The binder covers a mostly helical surface of an Smr domain-containing protein from unclassified Chloroflexota. Hydrophobic side chains and a tyrosine lie there among acidic and other polar residues, with a glycine-rich loop alongside.

Target sequence: MRRKQRSKTLPSVIRTGIYSSESAGLELDLHRLTIDEALPKVDQFLYDAYVSRVYSVRIVHGKGTGVLRSAVRGYLPQHHLVKSFRLAGREEGGVGVTIVKLVDK

Starting binder sequence: SNEYAALKEKFLNAPESEKDPIYEQILRALNAANEAEEEGGEISPEEQALIEALTPLATDYYIRRKAQ

In silico complex, binder last:
């Protein structure tokens, strides 16, 4: 007898990454993506985080991809869900990571 | 004398209905700069200027196209 259970839709970009005891959060990894691949993924990721009520997220663009970092960080100020953003501290992944705070109201 | 300046001017002067192929050219230039950095580990001053001049055009266009 086969199971007919269907899970409903969950945000596919939500994943938990726990690298310190103080946080668990959503993370989007953009390594090896082109800019035209990365920007739509950032957009969808921020929307999915917002609907999931996750208001602090990580975007991993790498250090050796300064072009990708600049493209993403040029995009973020124009995104309506973005409250603020900053490069991660060394305990948070360093300059290869951007921490994004979403509007929560 | 600069390919990046020519792309910027071409994009800014084109009618909106003609911007898709120019946007793709801008993306190719930005992606090439990204690939060069990955291979050399540093962004040249010329590539940095490219990123600063073209990135807002590409992101603004992405936003406008998405909003349609």
């Amino acid at each position: 007898m086969r199971r007919k259970q269907r899970s409903k839709t969950l945000p596919s970009v939500i994943r938990t990454g726990i690298y310190s005891s103080e946080s668990a959060g959503l993370e989007l990894d953009l390594h090896r993506l082109t800019i035209d691949e990365a920007l739509p993924k950032v957009d969808q990721f921020l929307y999915d985080a917002y609907v999931s009520r996750v208001y602090s997220v990580r975007i991993v663009h790498g250090k050796g991809t300064g072009v990708l970092r600049s493209a993403v960080r040029g995009y973020l100020p124009q995104h309506h869900l973005v409250k603020s953003f900053r490069l991660a501290g060394r305990e948070e992944g360093g300059v290869g990571v951007t921490i994004v705070k979403l509007v929560d109201k | 004398s600069n390919e990046y300046a020519a792309l910027k001017e071409k994009f800014l002067n084109a009618p909106e209905s003609e911007k898709d192929p120019i946007y793709e050219q801008i993306l190719r230039a930005l992606n090439a700069a990204n690939e060069a950095e990955e291979e050399g580990g540093e962004i040249s001053p010329e590539e940095q200027a490219l990123i600063e001049a073209l990135t807002p055009l590409a992101t603004d266009y992405y936003i406008r196209r998405k909003a349609q």

At the start, binder helix 2 lies against target Thr34 to Asp36 and Gly64 to Val67. Helix 3 runs along target Val67, Ala71, Tyr75 and Gln78, and also reaches target Leu39, Pro40 and Asp43. All structures and outcomes here are computed predictions, and no binding has been measured.

Each design adds substitutions to the incumbent, the best binder so far, and is compared with it. Residues belong to the binder unless marked as the target's.

## Design 1: T55H

What happens when histidine replaces Thr55 in helix 3?

Prediction: T55H underperforms in silico and is dropped. Thr55 rests against target Ala71, whereas the histidine variant cannot be placed reliably on the target. The ring may be too bulky for this spot, though there are no dependable new contacts to confirm that.

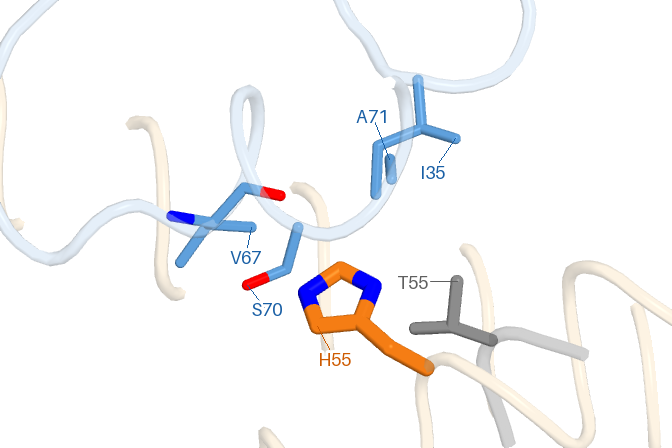
T55H is shown with the old side chain in gray, the new one in orange, and target Ile35, Val67, Ser70 and Ala71 in blue. Throughout, dashed lines are the polar contacts of just the one model drawn; some don't hold up in repeat predictions, and the text doesn't count them.

## Design 2: N34A

Does trimming Asn34 in helix 2 to alanine matter?

Prediction: N34A is expected to bind about as well as the incumbent, which stays. Alanine touches target Val67 just as asparagine does, suggesting that the amide adds little in this setting.

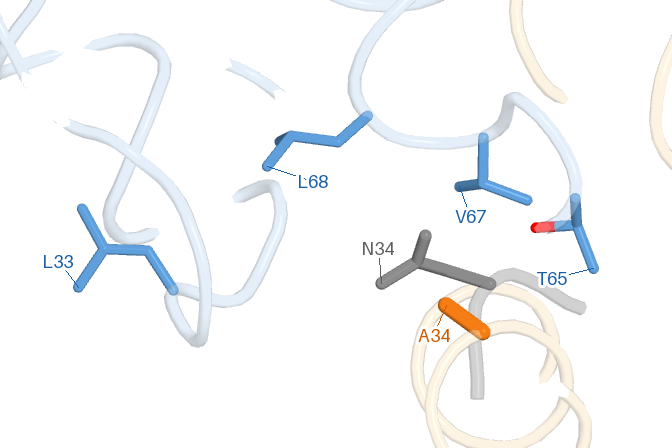
N34A is shown with target Leu33, Thr65, Val67 and Leu68.

## Design 3: N34I

How does a branched, hydrophobic isoleucine fare at the same position?

Prediction: Computed binding hardly changes with N34I, so Asn34 remains. Isoleucine keeps the contact with target Val67 and also reaches target Ile35 and Thr65. Touching more of the target does not necessarily make a better design.

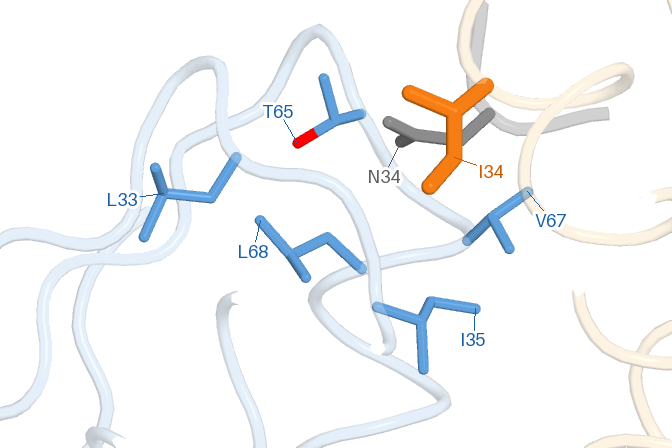
N34I appears beside target Leu33, Ile35, Thr65, Val67 and Leu68.

## Design 4: I63V/R65K

What follows when Ile63 becomes valine and Arg65 becomes lysine, late in helix 3?

Prediction: I63V/R65K outperforms the incumbent by a wide margin in silico, and both substitutions are carried forward. Valine, one carbon smaller, lies against target Tyr75 and Gln78 as isoleucine does. Position 65 has no lasting target contact with either side chain. Elsewhere, Thr59 gains a contact with target Ala71.

A smaller residue at 63 might let the helix settle closer, but neither substitution is tested alone, so the credit belongs to the pair.

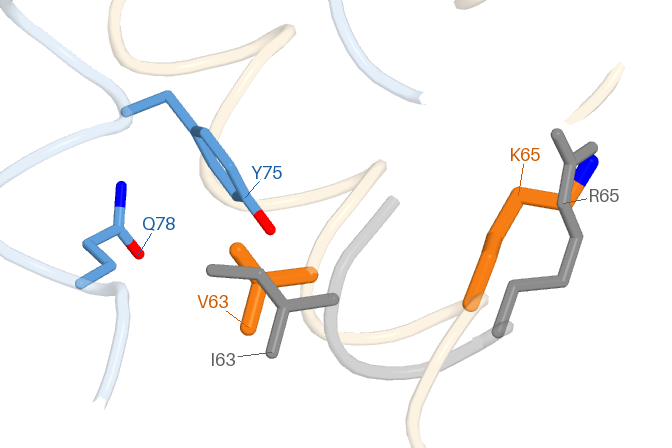
I63V/R65K is shown with target Tyr75 and Gln78.

## Design 5: R28K

What is the effect of exchanging Arg28 in helix 2 for lysine?

Prediction: R28K leaves predicted binding essentially unchanged and is not kept. The positive charge is preserved, and neither side chain engages the target consistently.

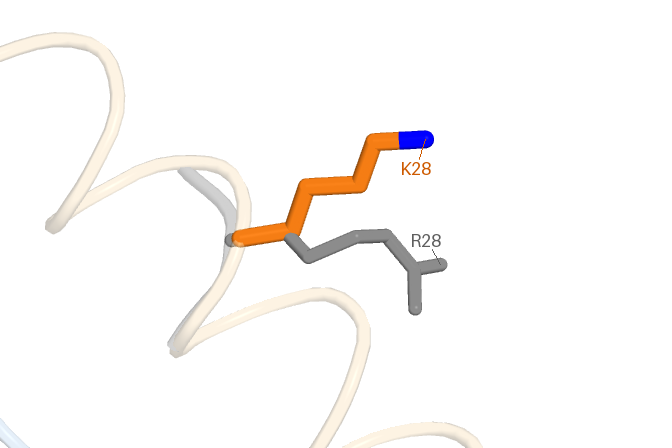
R28K is shown with no target residue near enough to draw.

## Design 6: A33V

What if Ala33 in helix 2 grows into a valine?

Prediction: A33V performs on a par with the incumbent in silico, and Ala33 stays. Alanine only grazes target Val67, while valine sits properly against it. Meanwhile Gln48 loses its contact with target Thr65, so the gain and loss may cancel.

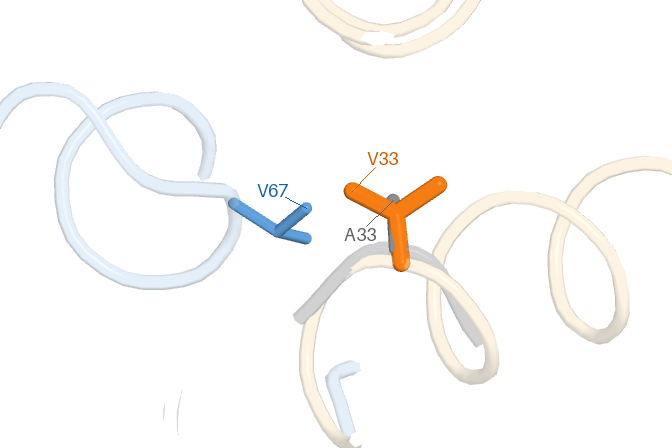
A33V appears next to target Val67.

## Design 7: T59V

How does the complex respond to valine in place of Thr59 in helix 3?

Prediction: T59V is predicted to stabilize the complex and joins the incumbent. Threonine contacts target Ala71, and valine contacts both that residue and target Tyr75. The substitution trades a hydroxyl for a methyl while keeping the branched shape, which probably suits a patch formed by an alanine and an aromatic ring.

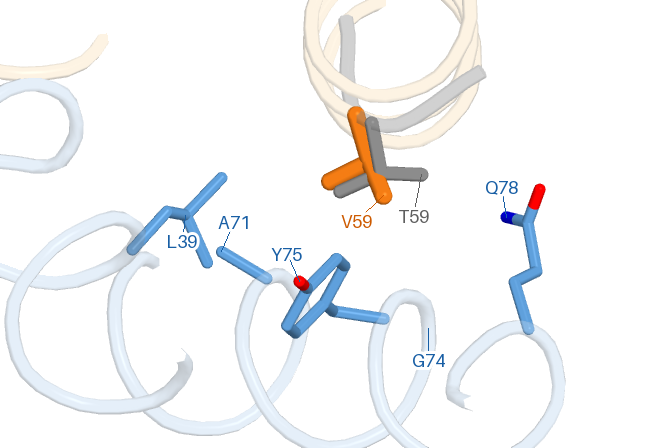
T59V is shown among target Leu39, Ala71, Gly74, Tyr75 and Gln78.

## Design 8: A53S

Does a serine at position 53 of helix 3 make a difference?

Prediction: No appreciable change in binding is predicted for A53S, and the incumbent stands. Neither alanine nor serine holds a contact with the target, so the added hydroxyl has no evident partner there.

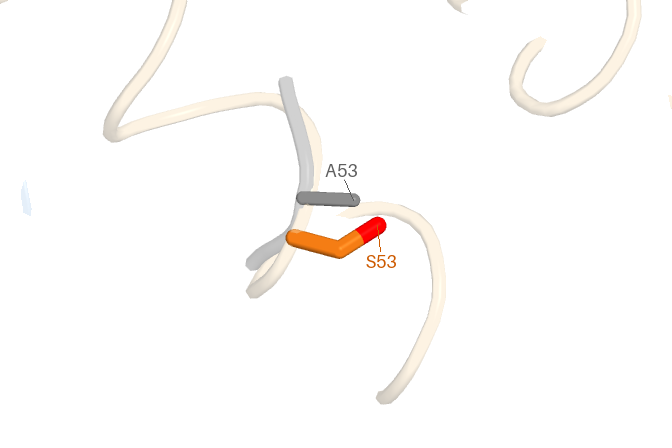
A53S is shown with no target residue within drawing range.

## Design 9: A33T/K66G

What comes of pairing threonine at 33 in helix 2 with glycine at 66 in helix 3?

Prediction: The A33T/K66G variant is expected to be a weaker binder and is set aside. Lys66 lies against target Asp43 and forms a salt bridge with it, and glycine loses both interactions. Thr33 also lacks alanine's faint contact with target Val67. The missing charge pair is a plausible cause, as is glycine's tendency to loosen helices, but the effects of the two substitutions cannot be separated.

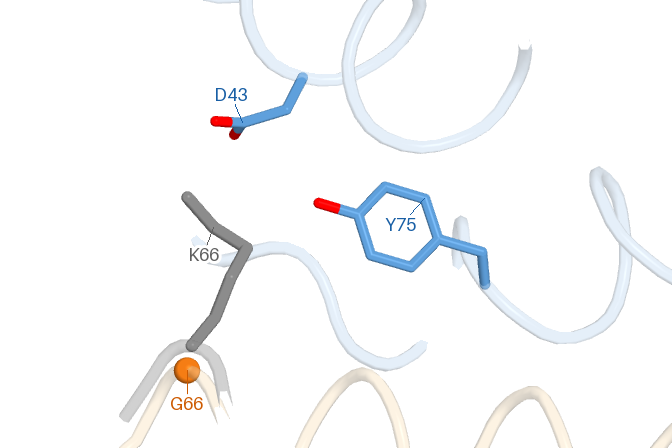
K66G is shown with target Asp43 and Tyr75.

## Design 10: D60N

What happens when Asp60 in helix 3 becomes an uncharged asparagine?

Prediction: D60N roughly matches the incumbent in silico and is not adopted. Both side chains hydrogen-bond to target Gln78, whose neutral amide does not need a charged partner.

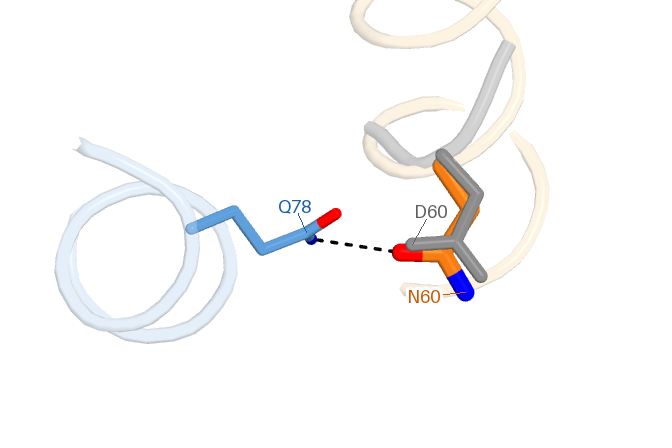
D60N appears beside target Gln78.

## Design 11: T55V

How does valine fare in place of Thr55 in helix 3?

Prediction: T55V is predicted to improve binding and is carried forward. Like threonine in the incumbent, valine rests on target Ser70 and Ala71. Given the histidine result, this site seems to prefer a compact, nonpolar side chain.

Contacts around the target loop also shift. Glu37 and Gln48 give up hydrogen bonds to target Thr65, Glu37 gains one to the backbone of target Val67, and both Glu37 and Ile51 now touch target Gly66. The benefit may therefore extend beyond the substituted site.

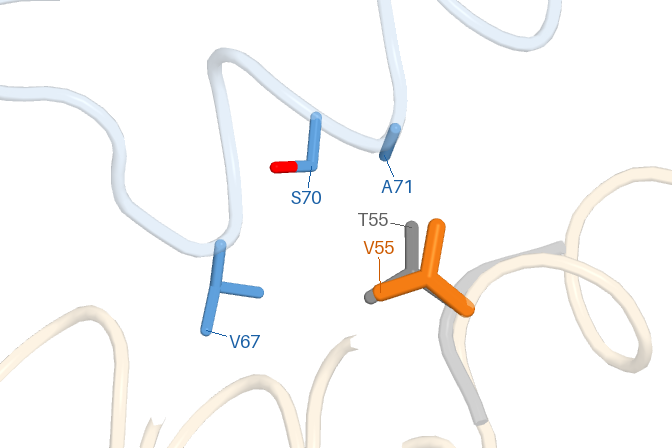
T55V is shown with target Val67, Ser70 and Ala71.

## Design 12: E37L

What if leucine takes the place of Glu37 in helix 2?

Prediction: E37L is predicted to destabilize the complex, so Glu37 stays. Glutamate touches target Gly66 and hydrogen-bonds to the backbone of target Val67. Leucine's side chain cannot make that bond and lies against target Thr65 instead.

Asn34 and Glu38 also pick up contacts with target Thr65, while Ile43 loses its own. Leu30 leaves target Val67, and Asn34 loses a hydrogen bond to the backbone of target Leu33. The exposed backbone near position 37 appears to favor a polar partner.

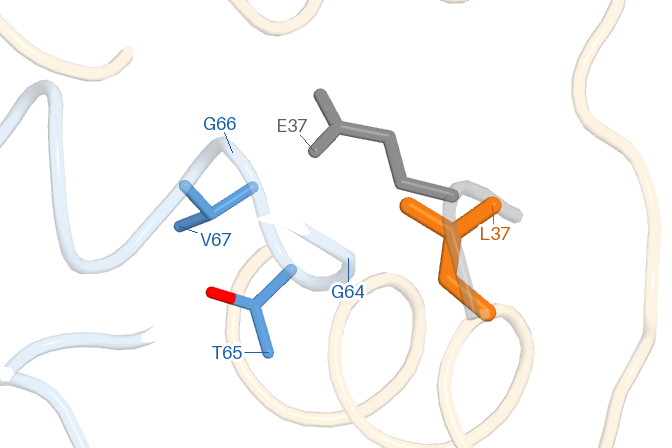
E37L is shown against target Gly64, Thr65, Gly66 and Val67.

## Design 13: P56A

What does replacing Pro56 with alanine do within helix 3?

Prediction: P56A is predicted to impair binding and is discarded. Neither residue maintains a target contact, but other positions shift. Glu37 moves from target Gly66 to target Gly64 and Thr65, losing its bond to the backbone of target Val67. That target valine gains Val55 as a neighbor and loses Leu30. Although alanine usually suits helices better, proline may set a local shape that helps position this interface.

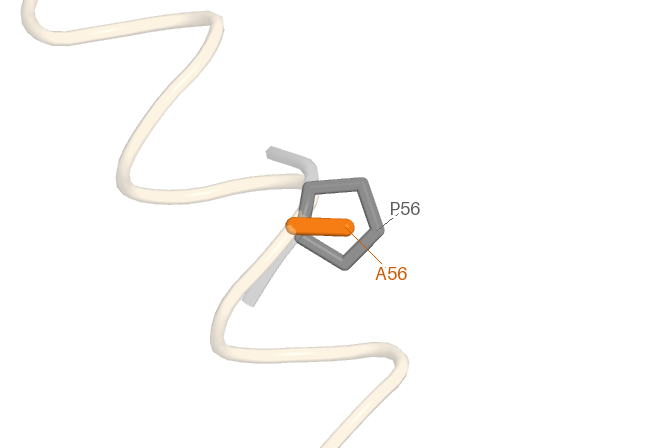
P56A is shown with no target residue close enough to include.

## Design 14: N2T/P56A

What happens when P56A is combined with threonine in place of Asn2 in helix 1?

Prediction: N2T/P56A underperforms in silico, and neither substitution is kept. Both positions lack steady target contacts before and after. Elsewhere, Asn34 loses its bond to the backbone of target Leu33, Ile43 leaves target Thr65, and Ile51 leaves target Gly66. Since P56A is unfavorable alone, it may account for this result, while the effect of N2T itself is unknown.

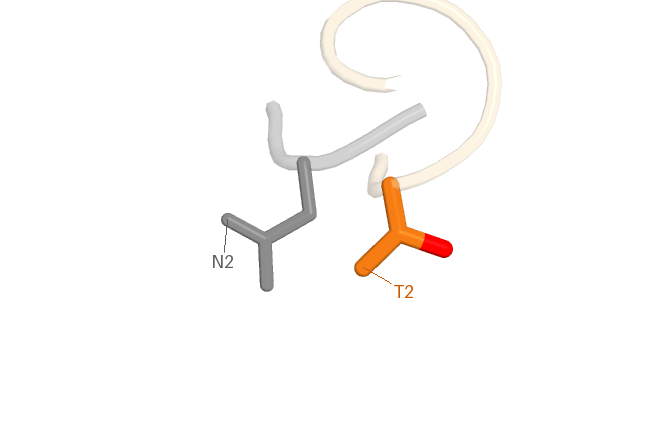
N2T is shown with no target residue nearby to draw.

## Design 15: E24R

Does reversing the charge of Glu24 in helix 2 matter?

Prediction: With E24R, modelled binding stays about level, and the incumbent is retained. Neither glutamate nor arginine forms a persistent target contact, which may explain why either charge is tolerated.

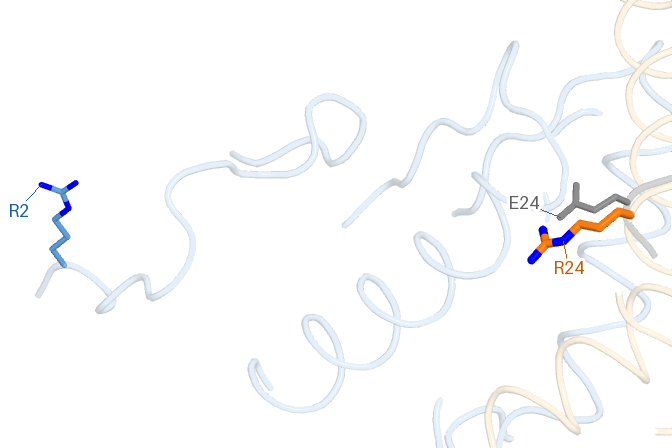
E24R is shown with target Arg2.

## Design 16: I51L

How does leucine compare with its isomer at Ile51 in helix 3?

Prediction: I51L is about neutral in silico, so Ile51 remains. Isoleucine sits against target Gly66 and Val67, whereas leucine only brushes the latter. Gln48 gains a hydrogen bond to the backbone of target Thr65, but Asn34 loses its bond to target Leu33, and Glu37 loses its contact with target Gly66 and its bond to target Val67. The contacts do not readily explain why these losses cost so little.

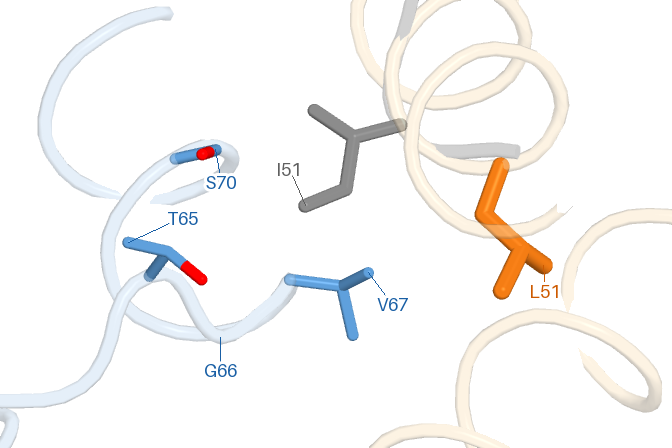
I51L appears with target Thr65, Gly66, Val67 and Ser70.

## Design 17: A53S

What does serine at 53 do now that the incumbent carries Val55?

Prediction: This time A53S is expected to give a weaker binder, and Ala53 stays. Position 53 still makes no stable target contact. Glu37 trades its interactions with target Gly66 and Val67 for a hydrogen bond to target Thr65, and Asn34 loses its bond to target Leu33. Similar losses are tolerated with I51L, so they are an incomplete explanation. A substitution that is neutral in one background can be costly in another.

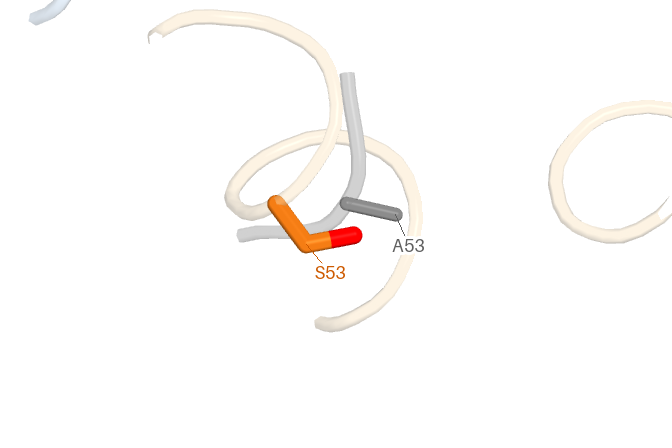
A53S is shown with no target residue close enough to appear.

## Design 18: L30F/A33L

What results from enlarging Leu30 to phenylalanine and Ala33 to leucine in helix 2?

Prediction: L30F/A33L is predicted to destabilize the complex and is not carried forward. Phe30 keeps leucine's contacts with target Ile35 and Val67, while Leu33 meets target Thr65 in place of alanine's light touch on target Val67.

Asn31 loses its hydrogen bonds to target Asp36 and the backbone of target Ile35. Asn34 switches its bond from target Leu33 to target Thr65, and Glu37 gains contacts with target Gly64 and Thr65. The combined bulk may displace helix 2, though neither substitution can be singled out.

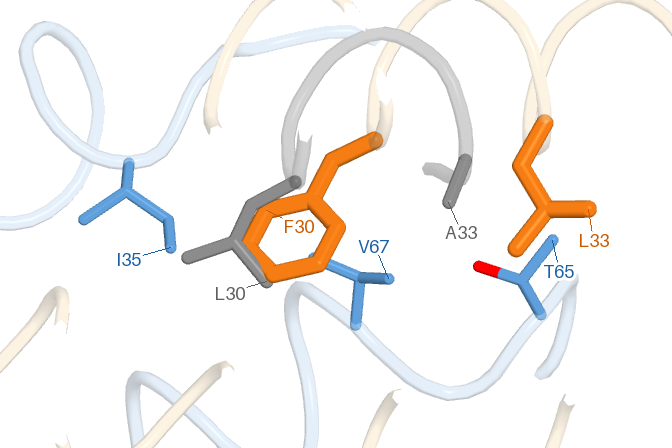
L30F/A33L is shown with target Ile35, Thr65 and Val67.

## Design 19: I43V

What if Ile43, in the loop between helices 2 and 3, is shortened to valine?

Prediction: I43V has little effect on computed binding and is not adopted. Valine keeps the contact with target Thr65 but no longer reaches target Gly66, suggesting that the extra reach contributes little.

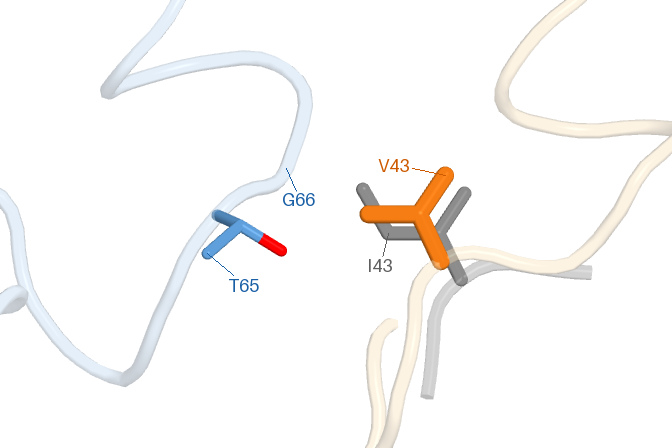
I43V appears beside target Thr65 and Gly66.

## What this target wants from a binder

The best binder is design 11, which carries T55V/T59V/I63V/R65K. It far outperforms the starting design in silico, and its interface is predicted with confidence.

Final binder sequence: SNEYAALKEKFLNAPESEKDPIYEQILRALNAANEAEEEGGEISPEEQALIEALVPLAVDYYVRKKAQ

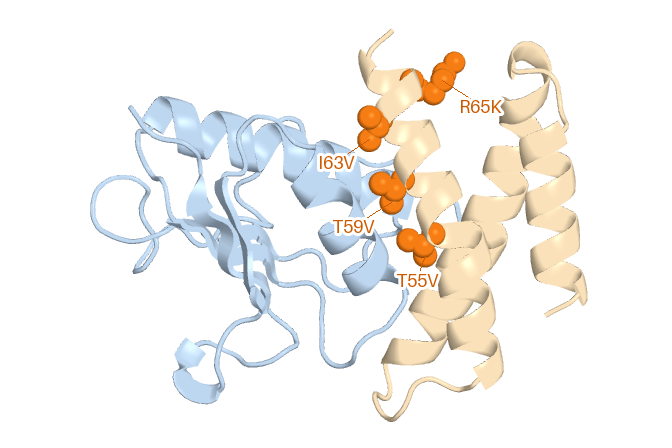
The final complex is shown with the target in pale blue, the binder in pale orange and the side chains that differ from the start as orange spheres.

The predictions favor compact, nonpolar side chains along helix 3: Val55 on target Ser70 and Ala71, Val59 on target Ala71 and Tyr75, and Val63 on target Tyr75 and Gln78. The first two are supported individually, and Val63 only together with Lys65. Further hydrophobic contact comes from Leu27 and Leu30 on target Ile35, Ile51 on target Val67, and Tyr62 on target Leu39, Pro40 and Tyr75, although positions 27 and 62 are never varied.

Around these, the favored design has polar partners. Glu37 bonds to the backbone of target Val67, Asn31 to target Ile35 and Asp36, and Lys66 pairs with target Asp43. Of these, only Glu37 is tested alone. Position 60 serves target Gln78 about equally with aspartate or asparagine.

The predictions argue against histidine at 55, leucine at 37, enlarging 30 and 33 together, and the A33T/K66G pair. They also favor keeping Pro56 and, in the final background, Ala53, even though neither holds a direct contact with the target.